# Tuning a minibinder against a hemerythrin domain protein

The target was a hemerythrin HHE cation binding domain protein from Intrasporangium, possibly a single domain of it: METRVATLHEIRATLHAEHEHLWRLIGAVRHAQGEDRRAELAALLRYLAVHEAAEEVAMHNAWVTDSTRERLDEEREIADVIERLVHAYALRGSVPEPDVPTSTDSDDEFLVILDQLERSLRDHSEAEENEEAPILAAELSPEQLGDLLRLLLMVREMAGDAASPVAGESFATMRLAAQREFKAAQRQVR

The starting design was a 66-residue minibinder: MNKYNLDKKTREKLKKVLKGSKKAKKEFEKIEKIAKKAGNDELTLAVLVVLDRLEDIIDDAETLLA

Co-folded model of the target and the binder:
Amino acid sequence: METRVATLHEIRATLHAEHEHLWRLIGAVRHAQGEDRRAELAALLRYLAVHEAAEEVAMHNAWVTDSTRERLDEEREIADVIERLVHAYALRGSVPEPDVPTSTDSDDEFLVILDQLERSLRDHSEAEENEEAPILAAELSPEQLGDLLRLLLMVREMAGDAASPVAGESFATMRLAAQREFKAAQRQVR
Amino acid sequence: MNKYNLDKKTREKLKKVLKGSKKAKKEFEKIEKIAKKAGNDELTLAVLVVLDRLEDIIDDAETLLA
Repeated sequence: METRVATLHEIRATLHAEHEHLWRLIGAVRHAQGEDRRAELAALLRYLAVHEAAEEVAMHNAWVTDSTRERLDEEREIADVIERLVHAYALRGSVPEPDVPTSTDSDDEFLVILDQLERSLRDHSEAEENEEAPILAAELSPEQLGDLLRLLLMVREMAGDAASPVAGESFATMRLAAQREFKAAQRQVR
Repeated sequence: MNKYNLDKKTREKLKKVLKGSKKAKKEFEKIEKIAKKAGNDELTLAVLVVLDRLEDIIDDAETLLA
């Protein structure tokens, strides 16, 4: 037996769990020291790239509404913040054989940008759970909602199995690679 | 017939577009692997953009032929 309310509940629960994991990853970056922060930042950006790619394929492009259009605009802004975050991180210098002292100004800038990223992601995520998901549940067929949920459920696996780590791979590259995988998965359900 | 009421000549041209696009996709996938192995993120991203667009073209052509 299948109902629209049950499917919305599953979608919102899945989104919420993925967002809770995202907050844990951001916290790990914030609290990491020295060399550990690089690993935590890489894990955060990989997960975020896969997570946002799934949402774009499964949700933001599933039905054209003002709400889905707003989510896409927010993702563009978030990508700009991520670019600034990565740049600020790179200016902090390297740890194993330090030949450049760490600047407190660079550390403060990184953390300020990280806080901005978290605020933007939380606002974006709240709109997805509380505004966009209900709209899509009302507009999409039961089959389309099932496909949407199926793609969202793949996020943790895709992030763990994300394309082999490549030194210097940008967020934009990781996100587009993930997007192609989700679109391929979406086509194979047919 | 079909959803778009295509004549035989149009269907044949679309089939040629589909075949050519699939061939181009395979070559760009090879370039993607080379770029990733070389750590060339700028080329990798550019190639992924092309692949994404080719995949959309392939899907659209298949839809038109359906």

The site comprised a target loop (Gly168, Glu169, Ser170) and the helix after it. Ala172, Thr173, Leu176 and Ala177 formed a largely nonpolar patch, followed by the positively charged Arg180, Lys183 and Arg187. The binder lay against this surface mainly through its second helix. Below, all mutations and all residues numbered up to 66 are the binder's, while higher numbers are the target's.

All structures and effects on binding were computed with a model, not measured. Each variant was built from and compared with the parent, the best design up to that point.

## 1. D7S + L45Y + V47A

Leu45 packed against Ala172 and Leu176, whereas Asp7, in a loop, and Val47, on the second helix, made no lasting target contact. Predicted affinity rose, and this variant became the parent.

Tyr45 kept the same partners, and Ser7 and Ala47 stayed off the target. The gain came even though Glu32 lost a salt bridge to Arg180 and Asp52 lost contact with Leu176. An aromatic ring may cover the nonpolar patch more fully, but no single mutation could be credited.

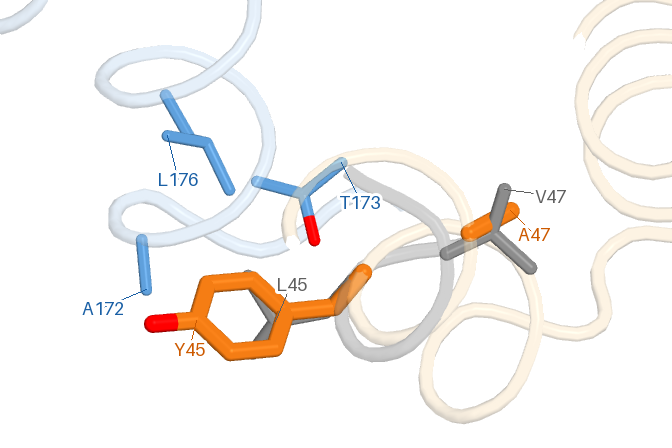
L45Y and V47A near Ala172, Thr173 and Leu176, with old side chains gray, new ones orange and target residues blue. The close-ups each come from a single predicted structure, whose polar contacts are dashed; a bond that most other predictions lack is treated as absent in the text.

## 2. D59Y

Asp59, far along the second helix, rested against Arg187. Predicted binding improved with tyrosine, which was carried forward.

Tyr59 touched the same arginine. The aspartate had formed no salt bridge there, and a broad ring probably offered a better surface for arginine's long chain and flat, charged tip.

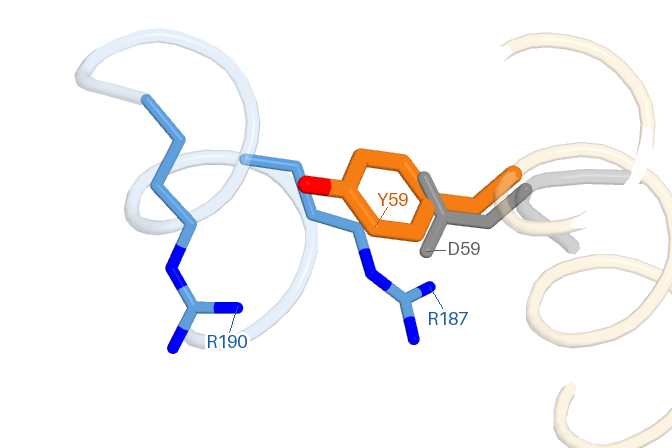
D59Y beside the target's Arg187 and Arg190.

## 3. K33A + L43A

Neither Lys33, on the first helix, nor Leu43, on the second, touched the target consistently. Predicted affinity was higher, and both mutations were kept.

The alanines made no steady contact either, but Asp52 again packed on Leu176. Alanine favors helices, so the pair may have helped indirectly by settling the binder's fold.

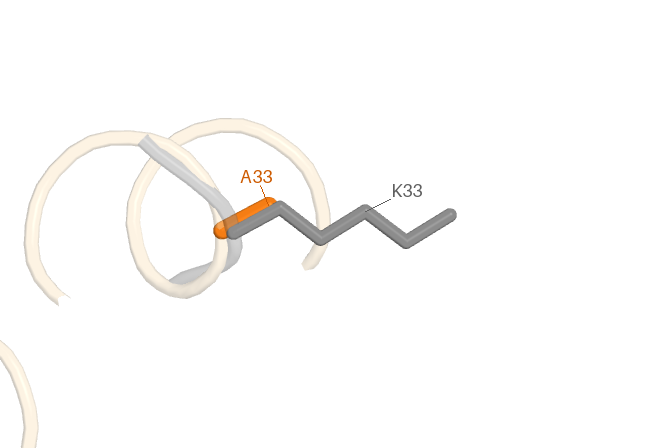
K33A, with no target residue close enough to draw.

## 4. L51W + D56W + Y59D

Leu51 leaned on Arg180, Asp56 formed salt bridges with Lys183 and Arg187, and Tyr59 packed on Arg187. Predicted affinity fell sharply, so the parent stayed.

The model could not place this variant with confidence. The mutations removed a well-matched charge, added bulky tryptophans and undid the gain of variant 2, and each may have contributed.

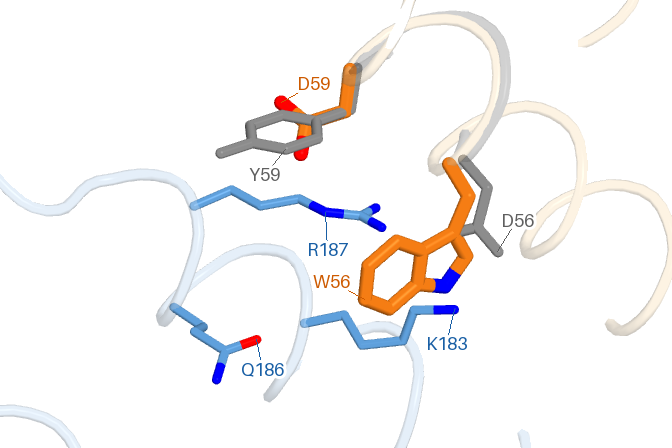
D56W and Y59D laid onto the parent's pose, near Lys183, Gln186 and Arg187.

## 5. Y45N + L48Y + D56E

Tyr45 covered Ala172 and Leu176, Leu48 sat among Leu176, Ala177 and Arg180, and Asp56 paired with Lys183 and Arg187. The variant had much lower predicted affinity and was set aside.

No reliable pose emerged. Asparagine offers little nonpolar surface, tyrosine may have crowded position 48, and glutamate holds its charge farther out than aspartate. These effects could not be separated.

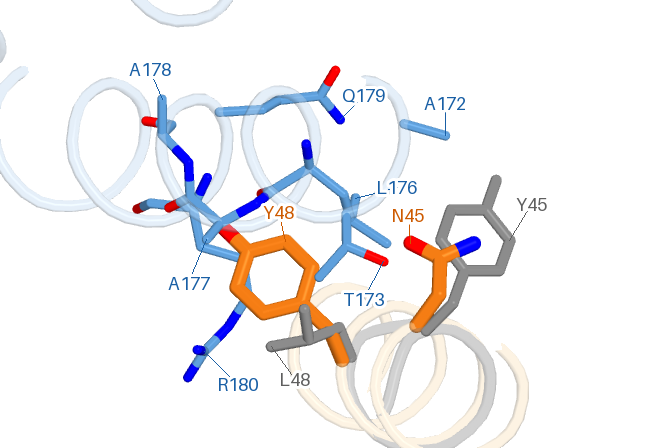
L48Y and Y45N laid onto the parent's pose, near Ala172, Thr173, Leu176, Ala177 and Arg180.

## 6. A24K + A46K

Ala24, on the first helix, and Ala46, on the second, had no persistent partners on the target. Predicted affinity rose, making this the new parent.

Neither lysine gained a steady partner, so the contacts did not explain the improvement.

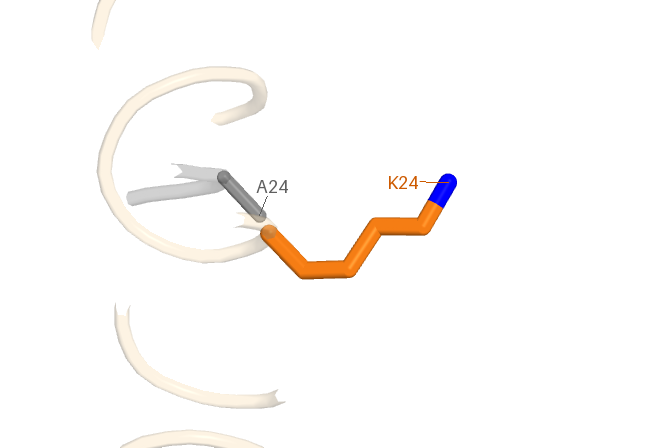
A24K, with no target residue near enough to show.

## 7. Y45E + V49R

Tyr45 and Val49 both packed on Leu176, and Tyr45 also reached Ala172. Predicted binding was greatly reduced, and the pair was dropped.

Glu45 and Arg49 still touched Leu176, but the binder shifted. Position 45 lost Ala172, Leu48 lost Arg180, and Asp52 no longer packed on Leu176 or Arg180. Burying charged groups against a nonpolar patch is costly, which plausibly displaced the helix.

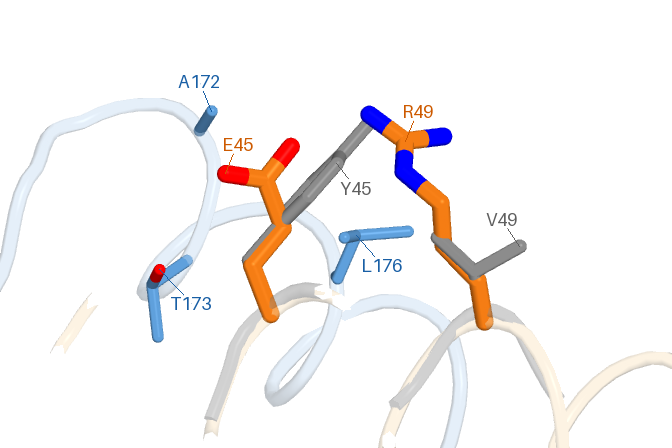
Y45E and V49R near Ala172, Thr173 and Leu176.

## 8. D41Y

Asp41, near the start of the second helix, packed on Glu169 and Ser170. It also hydrogen-bonded to the Ser170 backbone and to the side chains of Ser170 and Thr173. With tyrosine here, predicted affinity dropped steeply, and Asp41 was retained.

Tyr41 instead hydrogen-bonded to the Ala167 backbone and packed on Gly168. A compact carboxylate can accept hydrogen bonds from several neighboring donors at once, and the ring's new contacts apparently could not replace that network.

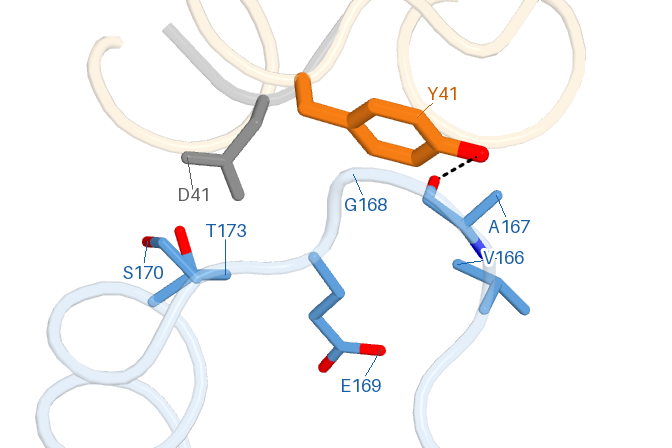
D41Y beside target residues Val166 to Ser170, and Thr173.

## 9. K13Q + A47V

Lys13, on the first helix, and Ala47, on the second, both lacked steady target contacts. Predicted affinity was lower, and the parent was unchanged.

Gln13 and Val47 also stayed off the target, but Leu48 lost its contact with Ala177. Restoring the branched valine may have nudged its neighbor, which would fit variant 1, though position 47 was never changed alone.

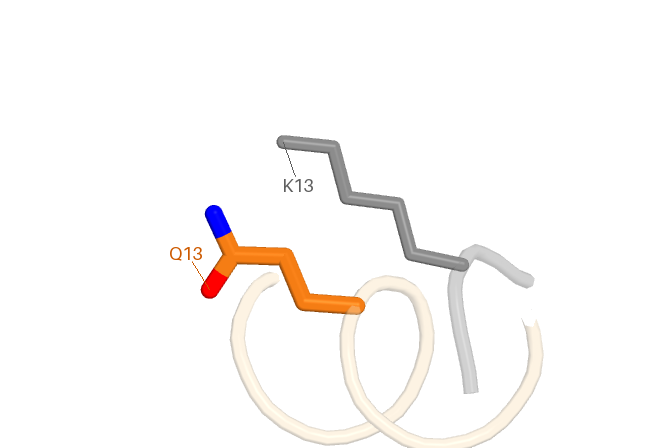
K13Q, with no target residue within drawing range.

## 10. L48K + V49P + Y59R

Leu48 touched Leu176, Ala177 and Arg180, Val49 touched Leu176, and Tyr59 touched Arg187. A large fall in predicted affinity ruled out this combination.

Its placement on the target was uncertain. Proline tends to break a helix, and the new lysine and arginine would bring positive charge toward Arg180 and Arg187, so all three mutations were plausible causes.

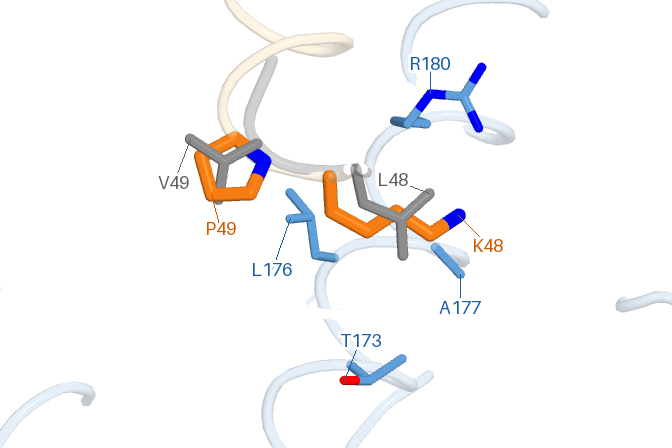
L48K and V49P laid onto the parent's pose, near Thr173, Leu176, Ala177 and Arg180.

## 11. E55K

Glu55 formed a salt bridge with Arg180. Reversing its charge left predicted binding much reduced, and the mutation was not kept.

The model found no convincing binding position. Since this was the only change, it pointed directly at position 55, where attraction to Arg180 had probably become repulsion.

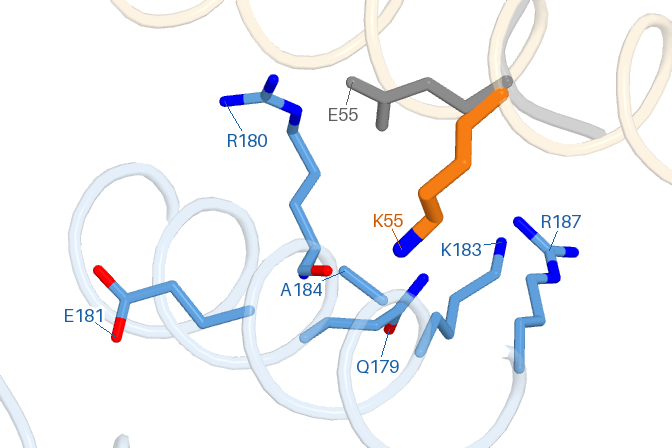
E55K laid onto the parent's pose, near Arg180, Lys183 and Arg187.

## 12. Y45R + Y59M

Tyr45 lay on Ala172 and Leu176, and Tyr59 on Arg187. Predicted affinity was far lower, so both tyrosines remained.

No trustworthy pose was obtained. Like asparagine and glutamate before it, arginine seemed a poor match for the nonpolar patch under position 45, although losing the ring at 59 may also have mattered.

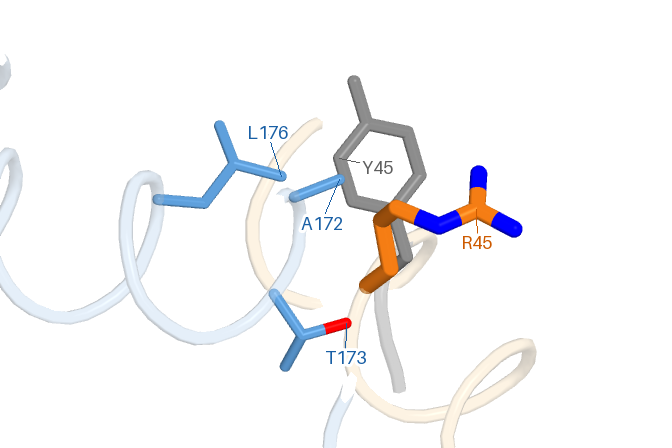
Y45R near Ala172, Thr173 and Leu176.

## 13. L51F

Leu51 packed against Arg180. Predicted affinity fell a long way with phenylalanine, and leucine stayed.

This mutation alone left the model unsure where the binder sat. Both residues are hydrophobic, so shape was the likelier problem: a rigid ring may not fit here, consistent with the tryptophan in variant 4.

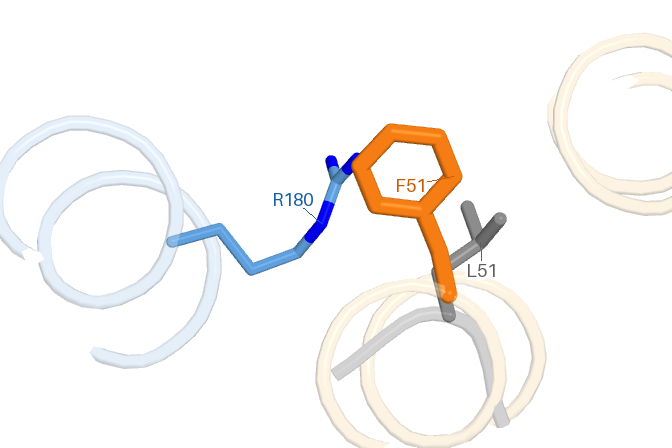
L51F laid onto the parent's pose, beside Arg180.

## 14. D52E + Y59Q

Asp52 packed on Leu176 and Arg180 and formed a salt bridge with Lys183, while Tyr59 rested on Arg187. Predicted binding was strongly reduced, and neither mutation was adopted.

The variant could not be confidently positioned. Glutamate's extra length may have spoiled a close fit despite preserving the charge, but glutamine also removed a ring that had helped.

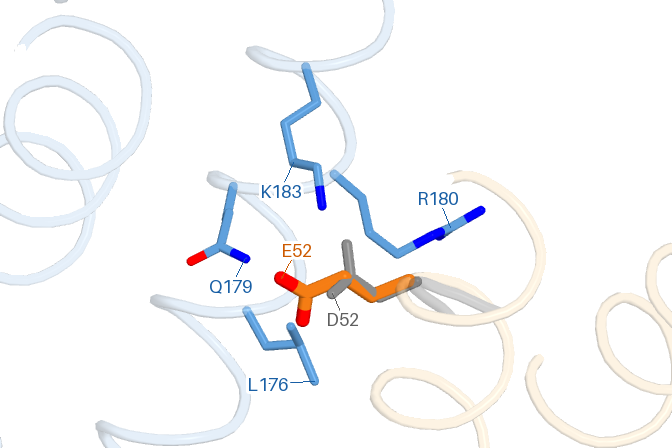
D52E laid onto the parent's pose, near Leu176, Gln179, Arg180 and Lys183.

## 15. D41E + V49A + D52E

Asp41 hydrogen-bonded to Ser170 and Thr173, Val49 touched Leu176, and Asp52 lay on Leu176 and Arg180 while pairing with Lys183. Predicted affinity was much lower, and the parent stood.

Again there was no dependable pose. Longer acids may have misplaced their carboxylates, and alanine would cover less of Leu176, so even conservative mutations appeared costly in combination.

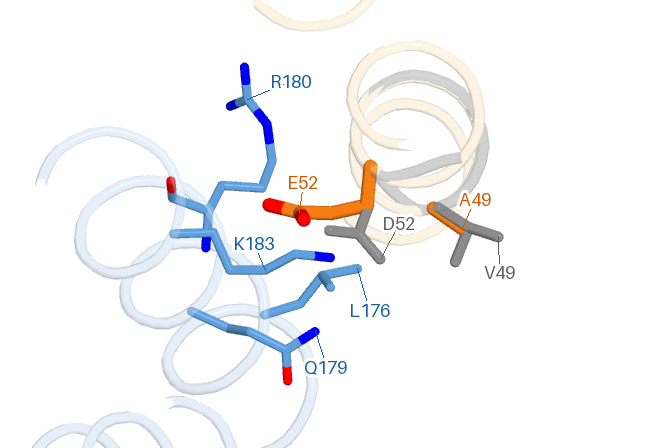
D52E and V49A laid onto the parent's pose, near Leu176, Gln179, Arg180 and Lys183.

## The best design

Variant 6 was the best overall, with a confidently modelled interface and far higher predicted affinity than the start. It carried D7S + A24K + K33A + L43A + L45Y + A46K + V47A + D59Y.

Its sequence was: MNKYNLSKKTREKLKKVLKGSKKKKKEFEKIEAIAKKAGNDEATYKALVVLDRLEDIIYDAETLLA

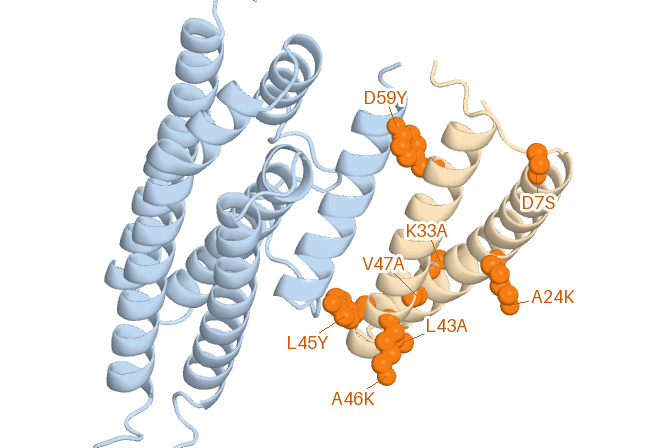
The final complex, with the target pale blue, the binder pale orange and side chains that differ from the start as orange spheres.

## What this target wants

The predictions favored one helix matched to each part of the site. At the loop, they favored Asp41, hydrogen-bonded to Ser170 and Thr173. Over the patch around Leu176, they favored the hydrophobic surfaces of Tyr45, Leu48 and Val49. Along the basic stretch, they favored Leu51 against Arg180, the acidic Asp52, Glu55 and Asp56 for salt bridges, and Tyr59 against Arg187. Some positions away from the interface also offered predicted gains, for less clear reasons.

Single mutations gave the clearest predicted warnings: avoid tyrosine at 41, phenylalanine at 51 and a positive charge at 55. Combined mutations argued more tentatively against polar or charged residues at 45, 48 and 49, extra bulk at 48 and 56, proline within the helix, and lengthening the interface aspartates to glutamate.